Designing a minibinder against HutD

Our target was HutD from Pectinatus, or possibly one domain of that protein. The site was a patch of beta strands and adjoining loops, with aromatic, aliphatic and charged side chains close together.

The target's sequence: MSAKIISAAECPVAEWGGGTTTQLYIWPHNSQYKDRSFKLRLSSATVTTNVSQFTELTGIDRILMSLDNVITLIHNGQETIKLMPFTAHFFDGADKTISYGCCTDFNVMLKHGAYKNAELFTDDSKNFVLETDCDYFIYVVAGKYKIVDGCKELTLCAGKLLHLDGHSASTVISTVESAKIVICKIEW

The 67-residue starting binder: MKEVSVKLRAKFPDGGRLRVEQRYEGNRLTISVRVTLDELSPADLAVYRATRREAARRVERLREALS

Co-folded model of the target and the binder:
Amino acid sequence: MSAKIISAAECPVAEWGGGTTTQLYIWPHNSQYKDRSFKLRLSSATVTTNVSQFTELTGIDRILMSLDNVITLIHNGQETIKLMPFTAHFFDGADKTISYGCCTDFNVMLKHGAYKNAELFTDDSKNFVLETDCDYFIYVVAGKYKIVDGCKELTLCAGKLLHLDGHSASTVISTVESAKIVICKIEW
Amino acid sequence: MKEVSVKLRAKFPDGGRLRVEQRYEGNRLTISVRVTLDELSPADLAVYRATRREAARRVERLREALS
């Protein structure tokens, strides 16, 4: 199992007029958000204004989850979405999107056509099967998350992102202490 | 636990096919994309975007109807 722990507190932060965005992960690692040269970008934003407009990201699929508050999204002045906490919502990055309400969120950004499957969810399972050729990202929102991989134990606090990259064989991870987490699974 | 799923298919202007599935199982969102064309022109990408957007719209309507 190849595992990396990424601390949000050590990640790049961009300030914008309505909040801050922490870039938790970007791939390829030398790609950039501004020119949309990435295939995958994970971020968490703290939105401190009651109304904000998302950057339009042509060529990008987006999945958004609020980690605390209900927010309302209006896409292209036509579609209204009431987004409950810990509910994943897919939309096209090229949409003109207005967001109402303050929140802390989790964003998955994927280049169109670069992936076979993308999943975003919370999990309360005691056993977690890692499939071959998939990348898993586990973000700890609250509490202390403990897992074991046979003889190896990992403990992660809130604000940690665990990246488990693809394996040649399936691996089972046991959760021995659960927390509020968000799981993103990508199959390329 | 409620499950909603939308599967859409489209043909690209340059040939090949697109299959998109968007599914919720409880709070788990799954998006599956299959493309049988190696390179997508701007016209092919427009079909990709329209198909993905329509799948998302239908899933949301189904989730609201079942809530």
């Amino acid at each position: 199992m190849s595992a990396k722990i990424i601390s949000a507190a050590e990640c790049p932060v961009a300030e914008w007029g309505g909040g801050t965005t922490t870039q938790l992960y970007i791939w390829p690692h030398n790609s950039q958000y501004k020119d949309r040269s990435f295939k995958l970008r994970l971020s968490s934003a703290t939105v401190t204004t009651n109304v904000s407009q998302f950057t339009e990201l042509t060529g990008i699929d987006r999945i958004l989850m609020s980690l605390d508050n209900v927010i309302t999204l209006i896409h292209n002045g036509q579609e209204t979405i009431k987004l409950m906490p810990f509910t994943a919502h897919f939309f096209d990055g090229a949409d003109k999107t207005i967001s109402y309400g303050c929140c802390t969120d989790f964003n998955v950004m994927l280049k169109h056509g670069a992936y076979k499957n993308a999943e975003l969810f919370t999990d309360d399972s005691k056993n977690f099967v890692l499939e071959t050729d998939c990348d898993y990202f586990i973000y700890v929102v609250a509490g202390k998350y403990k897992i074991v991989d046979g003889c190896k134990e990992l403990t992660l606090c809130a604000g940690k992102l665990l990246h488990l990259d693809g394996h040649s064989a399936s691996t089972v991870i046991s959760t021995v202490e659960s927390a509020k987490i968000v799981i993103c699974k990508i199959e390329w | 636990m409620k499950e909603v799923s939308v599967k859409l298919r489209a043909k690209f202007p340059d040939g090949g096919r697109l299959r998109v599935e968007q599914r919720y199982e409880g709070n788990r969102l799954t998006i599956s994309v299959r493309v049988t064309l190696d390179e997508l022109s701007p016209a092919d990408l427009a079909v990709y975007r329209a198909t993905r957007r329509e799948a998302a719209r239908r899933v949301e309507r189904l989730r609201e109807a079942l809530s």

Every structure and effect on binding here was computed, not measured. The binder's third strand paired with the target's backbone at K116, A118 and L120, while its second strand and its helix lay over the surface around the target's F90. Each mutant was built on the best design so far, the current lead, and compared with it. All swap positions refer to the binder.

1. We began on the third strand, with R to H at position 28. The arginine formed a salt bridge with the target's E119 and rested against F121. Under this swap, predicted affinity fell sharply. No reliable bound structure emerged. Histidine is shorter and mostly uncharged, so it probably could not replace the pairing with glutamate.

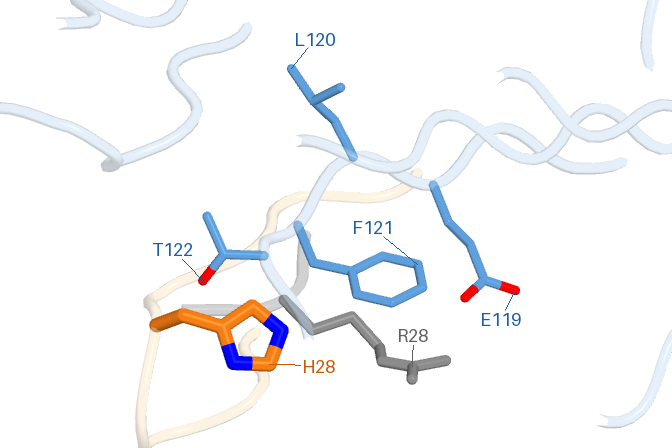
R to H at position 28, overlaid on the lead's pose near target E119 and F121, with the old side chain gray, the new one orange and target residues blue. Throughout, dashed lines are the polar contacts of just the one model drawn; the text counts only contacts that most of the models share.

2. Next came I to V at position 31, where isoleucine touched the target's I63, F90 and Y115 and hydrogen-bonded to A118, backbone to backbone. In the prediction, this mutant looked neither better nor worse than the current lead. Valine gave up I63 but kept the rest, suggesting that a smaller branched hydrophobe was enough. We kept isoleucine.

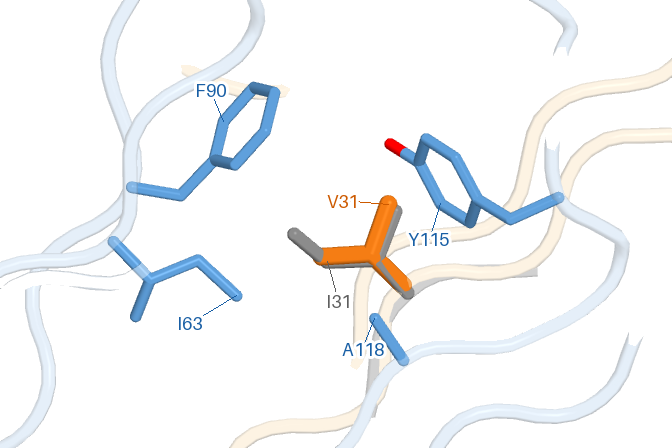
I to V at position 31, with target I63, F90, Y115 and A118.

3. Along the same strand was R to S at position 34, where arginine only grazed the target's K116. The computed verdict was a badly impaired binder. The mutant could not be placed on the target with confidence, and so faint an original contact did not explain the loss.

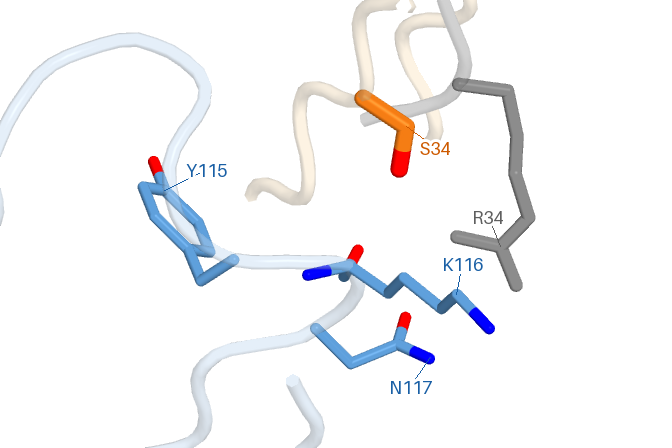
R to S at position 34, overlaid on the lead's pose near target Y115, K116 and N117.

4. This mutant combined Y to F at position 24, on the second strand, with R to Y at position 57, on the helix. Y24 lay against the target's A88 and hydrogen-bonded to its backbone, while R57 brushed E79. Introduced together, the swaps were a major setback for predicted binding. F24 touched the target's T87 and A88 without the hydrogen bond, and Y57 leaned on E79. Salt bridges appeared elsewhere, but binder I31 lost target Y115. The missing tyrosine hydroxyl may have mattered, though neither swap was tested alone.

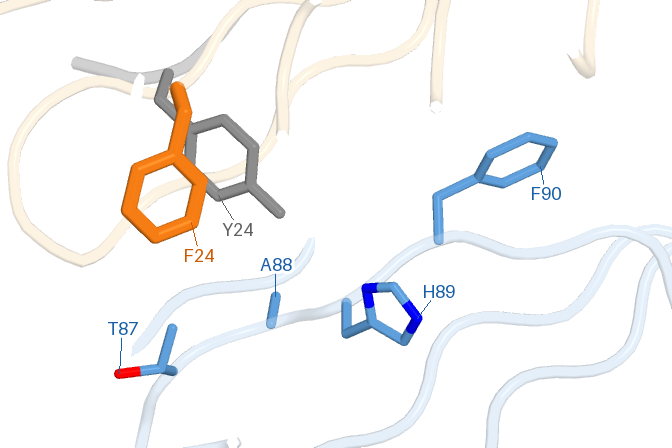
Y to F at position 24, with target T87, A88, H89 and F90.

5. We then had Y to T at position 24 with I to N at position 31, replacing the residues on the target's A88 and on its I63, F90 and Y115. Under this pair, modelled affinity moved downward. T24 made no lasting contact. N31 kept F90 and the backbone pairing and hydrogen-bonded to Y115, but lost I63. Either the lost ring or a polar group in a greasy spot could have been responsible.

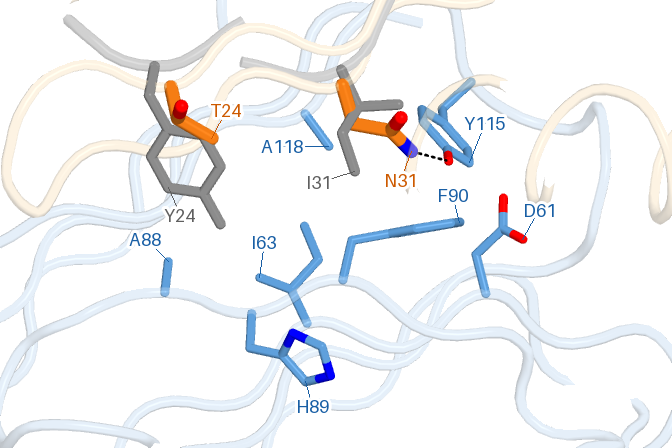
I to N at position 31 and Y to T at position 24, with target I63, A88, F90 and Y115.

6. On the helix came R to F at position 52 and R to W at position 53. R52 rested on the target's F90, and R53 formed salt bridges with D92 and D95. This mutant looked like a much worse binder in the prediction. It had no dependable binding geometry. Removing a positive charge beside the aspartates was a plausible cause, but the swaps could not be separated.

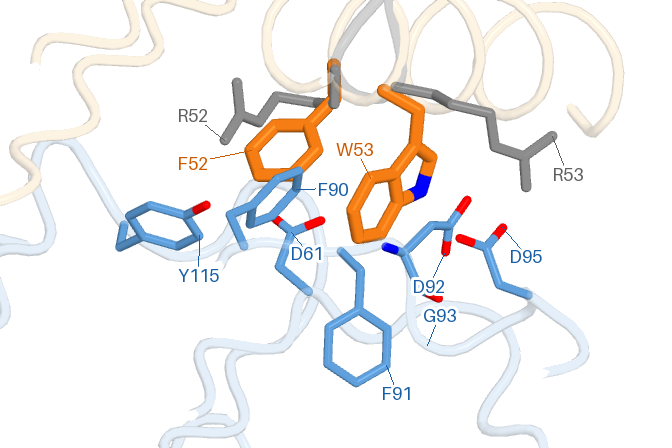
R to F at position 52 and R to W at position 53, overlaid on the lead's pose near target F90, D92 and D95.

7. Another mutant carried only R to L at position 52, again replacing the arginine on the target's F90. The predicted verdict was severely impaired binding. No convincing complex formed in the model, so a hydrophobic side chain was apparently not sufficient in itself beside that ring.

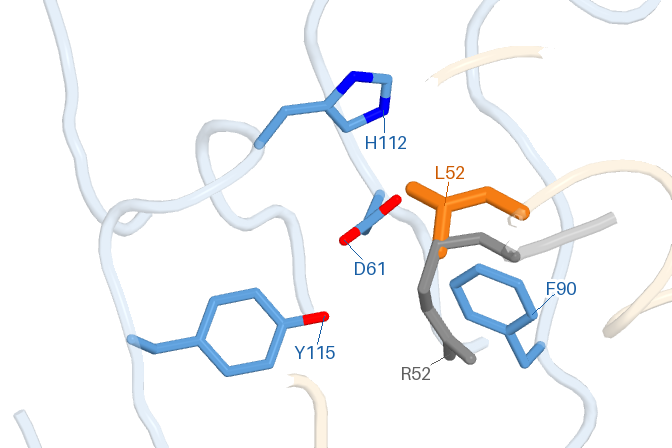
R to L at position 52, overlaid on the lead's pose near target D61, F90 and Y115.

8. Back on the third strand, we had R to Y at position 28 and S to N at position 32. R28 met the target's E119 and F121, and S32 hydrogen-bonded to N117. Together, the swaps dealt predicted binding a heavy setback. The binder's placement became uncertain. Losing the salt bridge would fit the histidine result, although asparagine may have contributed.

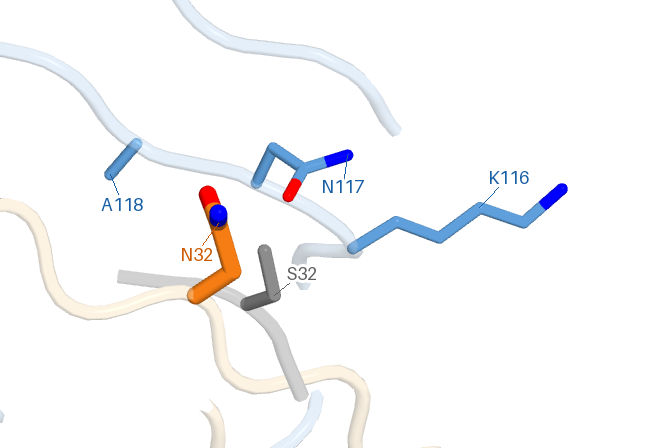
S to N at position 32, overlaid on the lead's pose near target K116, N117 and A118.

9. Between those residues came T to I at position 30, where threonine lay against the target's E119. With this swap, computed affinity dropped steeply. There was no trustworthy structure to inspect, but a larger, wholly nonpolar side chain may have been a poor neighbor for glutamate.

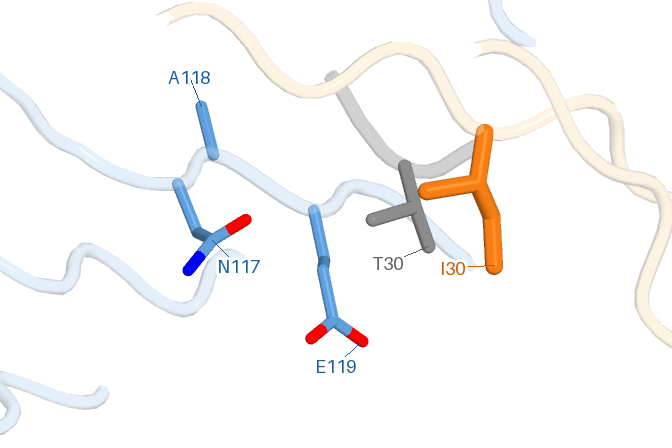
T to I at position 30, overlaid on the lead's pose near target N117, A118 and E119.

10. We next paired Y to L at position 24 with R to Y at position 57, changing the tyrosine bonded to the target's A88 and the arginine skimming E79. The mutant was predicted to be a far worse binder than the current lead. Its position on the target was unresolved. Like phenylalanine and threonine, leucine presumably could not supply tyrosine's hydrogen bond, but each had come with a second swap.

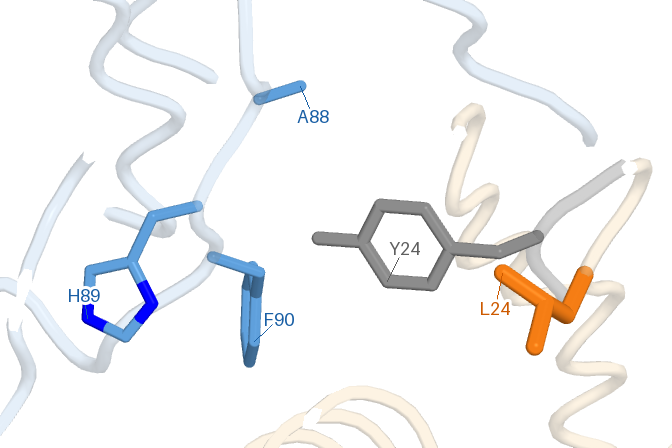
Y to L at position 24, overlaid on the lead's pose near target A88, H89 and F90.

11. This mutant joined R to F at position 52 with R to L at position 57, replacing the arginines on the target's F90 and near E79. The modelled verdict was a greatly impaired binder. No credible docking emerged. Both swaps removed positive charge near acidic target residues, which may have hurt, but their shares were unknown.

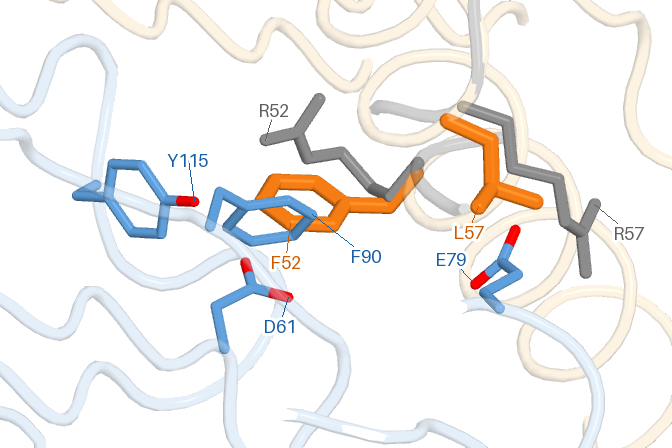
R to F at position 52 and R to L at position 57, overlaid on the lead's pose near target D61, E79 and F90.

12. Earlier in the helix came Y to R at position 48. The tyrosine touched the target's H112 and G113 and hydrogen-bonded to D61 and the G113 backbone. Introduced into this binder, arginine was a large setback for predicted binding. The complex was left poorly defined. Arginine could in principle pair with aspartate, so perhaps this spot needed a ring's shape.

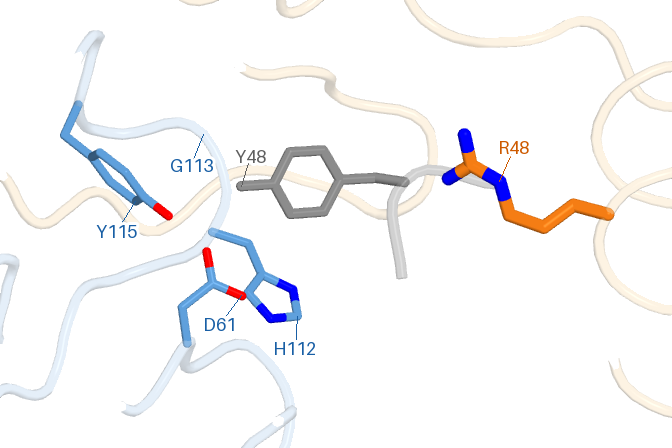
Y to R at position 48, overlaid on the lead's pose near target D61, H112 and G113.

13. On the second strand we had Q to G at position 22, where glutamine rested on the target's F90. Under this swap, predicted affinity stayed about level. Glycine made no persistent contact. Binder R52 gained a salt bridge to target D61 while binder Y48 lost its hydrogen bond there, among other shifts that may have balanced out. The starting design remained the current lead.

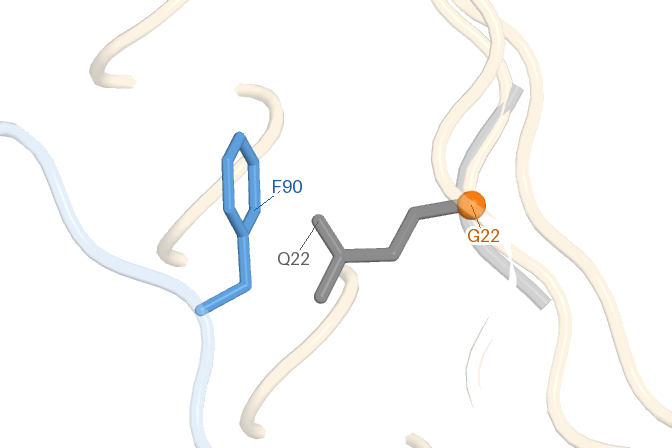
Q to G at position 22, with target F90.

14. Then came R to W at position 52, replacing the arginine against the target's F90. This mutant looked like a far better binder in the prediction, and became the current lead. Tryptophan also lay on F90. Binder I31 now touched target A118, binder Y48 settled against D61, and the salt bridge to D92 passed from binder R53 to R49. Since leucine had fared badly, a particular fit seemed likelier than greasiness alone.

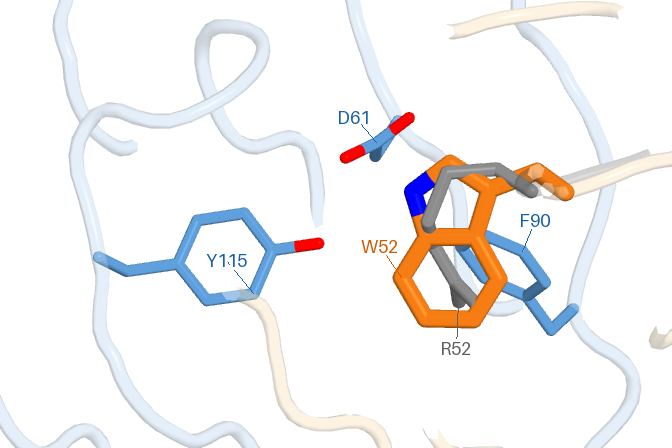
R to W at position 52, with target D61, F90 and Y115.

15. With W52 in place, we tried V to P at position 33. Valine touched the target's Y115 and paired with the backbone of K116. The computed verdict was an improved binder, and it became the current lead. Proline kept Y115 but, having no amide hydrogen, lost the backbone bond. Binder R49 reached target A94, while binder Q22 left F90. Proline may have stiffened the strand usefully, though the contacts did not explain the gain.

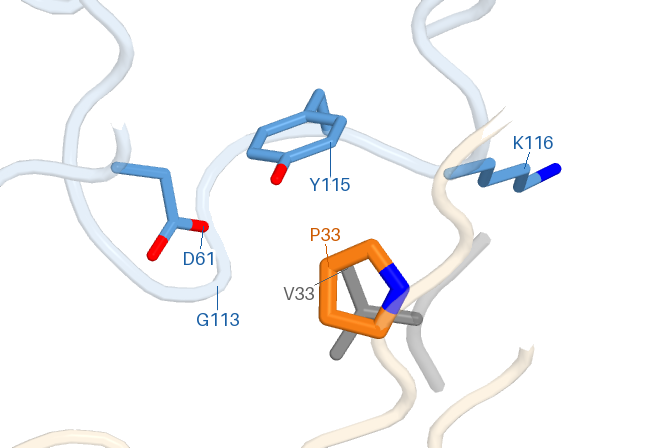
V to P at position 33, with target G113, Y115 and K116.

16. Next were L to D at position 45 and W to M at position 52, both on the helix. L45 scarcely reached the target's T58 and H112, while W52 sat on F90. Introduced together, they improved predicted binding, and this mutant became the current lead. D45 hydrogen-bonded to H112, M52 stayed on F90, and binder Q22 returned to that ring. The new polar bond or methionine's flexible fit could have helped, but neither was isolated.

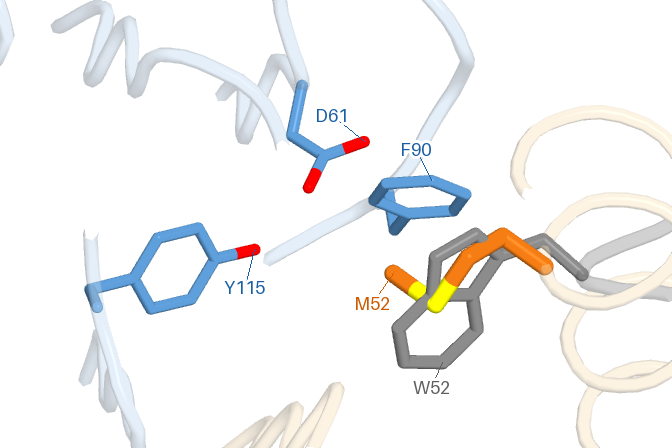
W to M at position 52, with target D61, F90 and Y115.

17. This mutant combined R to K at position 34 with L to A at position 40. By now R34 lay along the target's K116, hydrogen-bonded to its backbone and formed a salt bridge with E187. L40, in a loop, touched H112. Under these swaps, expected affinity declined. Lysine merely brushed K116, and alanine had no regular partner. Charge alone apparently did not reproduce arginine's contacts, though either loss could have explained the decline.

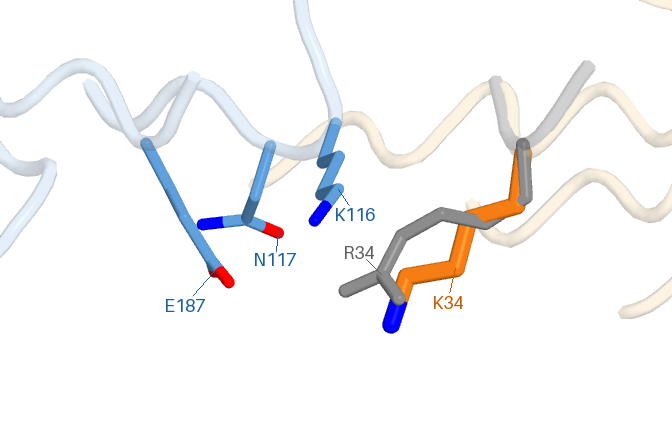
R to K at position 34, with target K116, N117 and E187.

18. We returned to the helix with Y to H at position 48, where tyrosine touched the target's D61 and H112 and hydrogen-bonded to D61. In the prediction, the mutant looked about as good as the current lead. Histidine kept that hydrogen bond and the H112 contact, although some contacts elsewhere lapsed. Set beside the arginine result, this suggested that a polar ring suited the spot. We kept tyrosine.

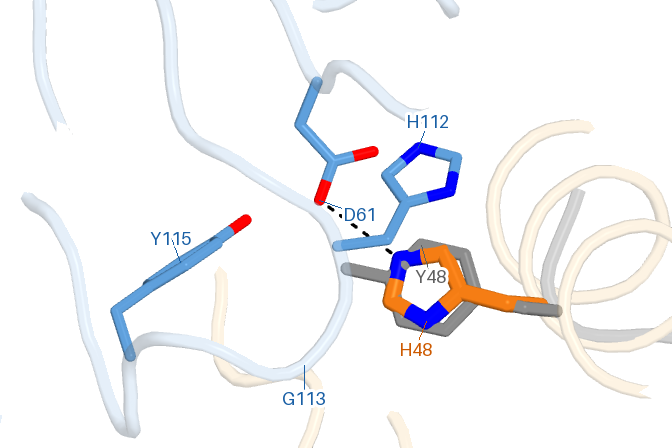
Y to H at position 48, with target D61, H112, G113 and Y115.

The best design overall was mutant 16, which differed from the start by V to P at position 33, L to D at position 45 and R to M at position 52. It was predicted to bind far better than the start, with a confidently modelled interface.

Its sequence: MKEVSVKLRAKFPDGGRLRVEQRYEGNRLTISPRVTLDELSPADDAVYRATMREAARRVERLREALS

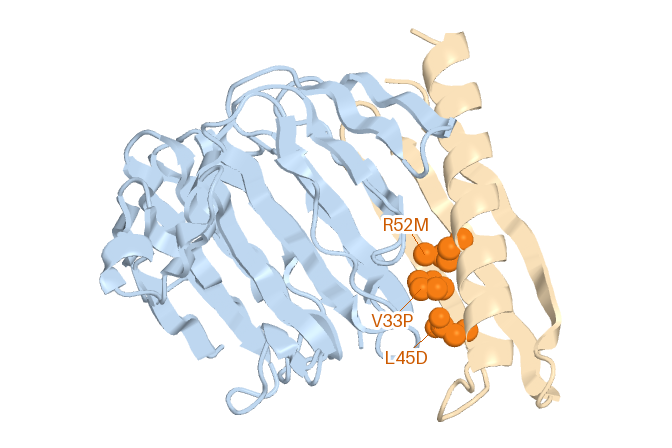
The whole final complex, with the target pale blue, the binder pale orange and side chains that differ from the start as orange spheres.

So what did this target want? The predictions favored a binder strand paired with the target's A118 and L120. On it, they favored R28 and T30 beside target E119, isoleucine or valine at 31 against F90 and Y115, proline at 33, and arginine at 34 reaching K116 and E187. On the helix, they favored a hydrogen-bonding ring at 48 for target D61 and H112, and at 52 either tryptophan or, alongside D45, methionine against F90. Binder Q22 appeared dispensable. Keeping the binder's Y24, S32, L40, R53 and R57 looked prudent, on the weaker evidence of paired swaps.

The predictions argued against removing the arginines at 28 and 34, and against isoleucine at 30, arginine at 48 and leucine at 52. Phenylalanine at 52 also fared poorly, though only in pairs. Around the target's F90, they favored particular hydrophobic side chains, with the surrounding polar contacts preserved.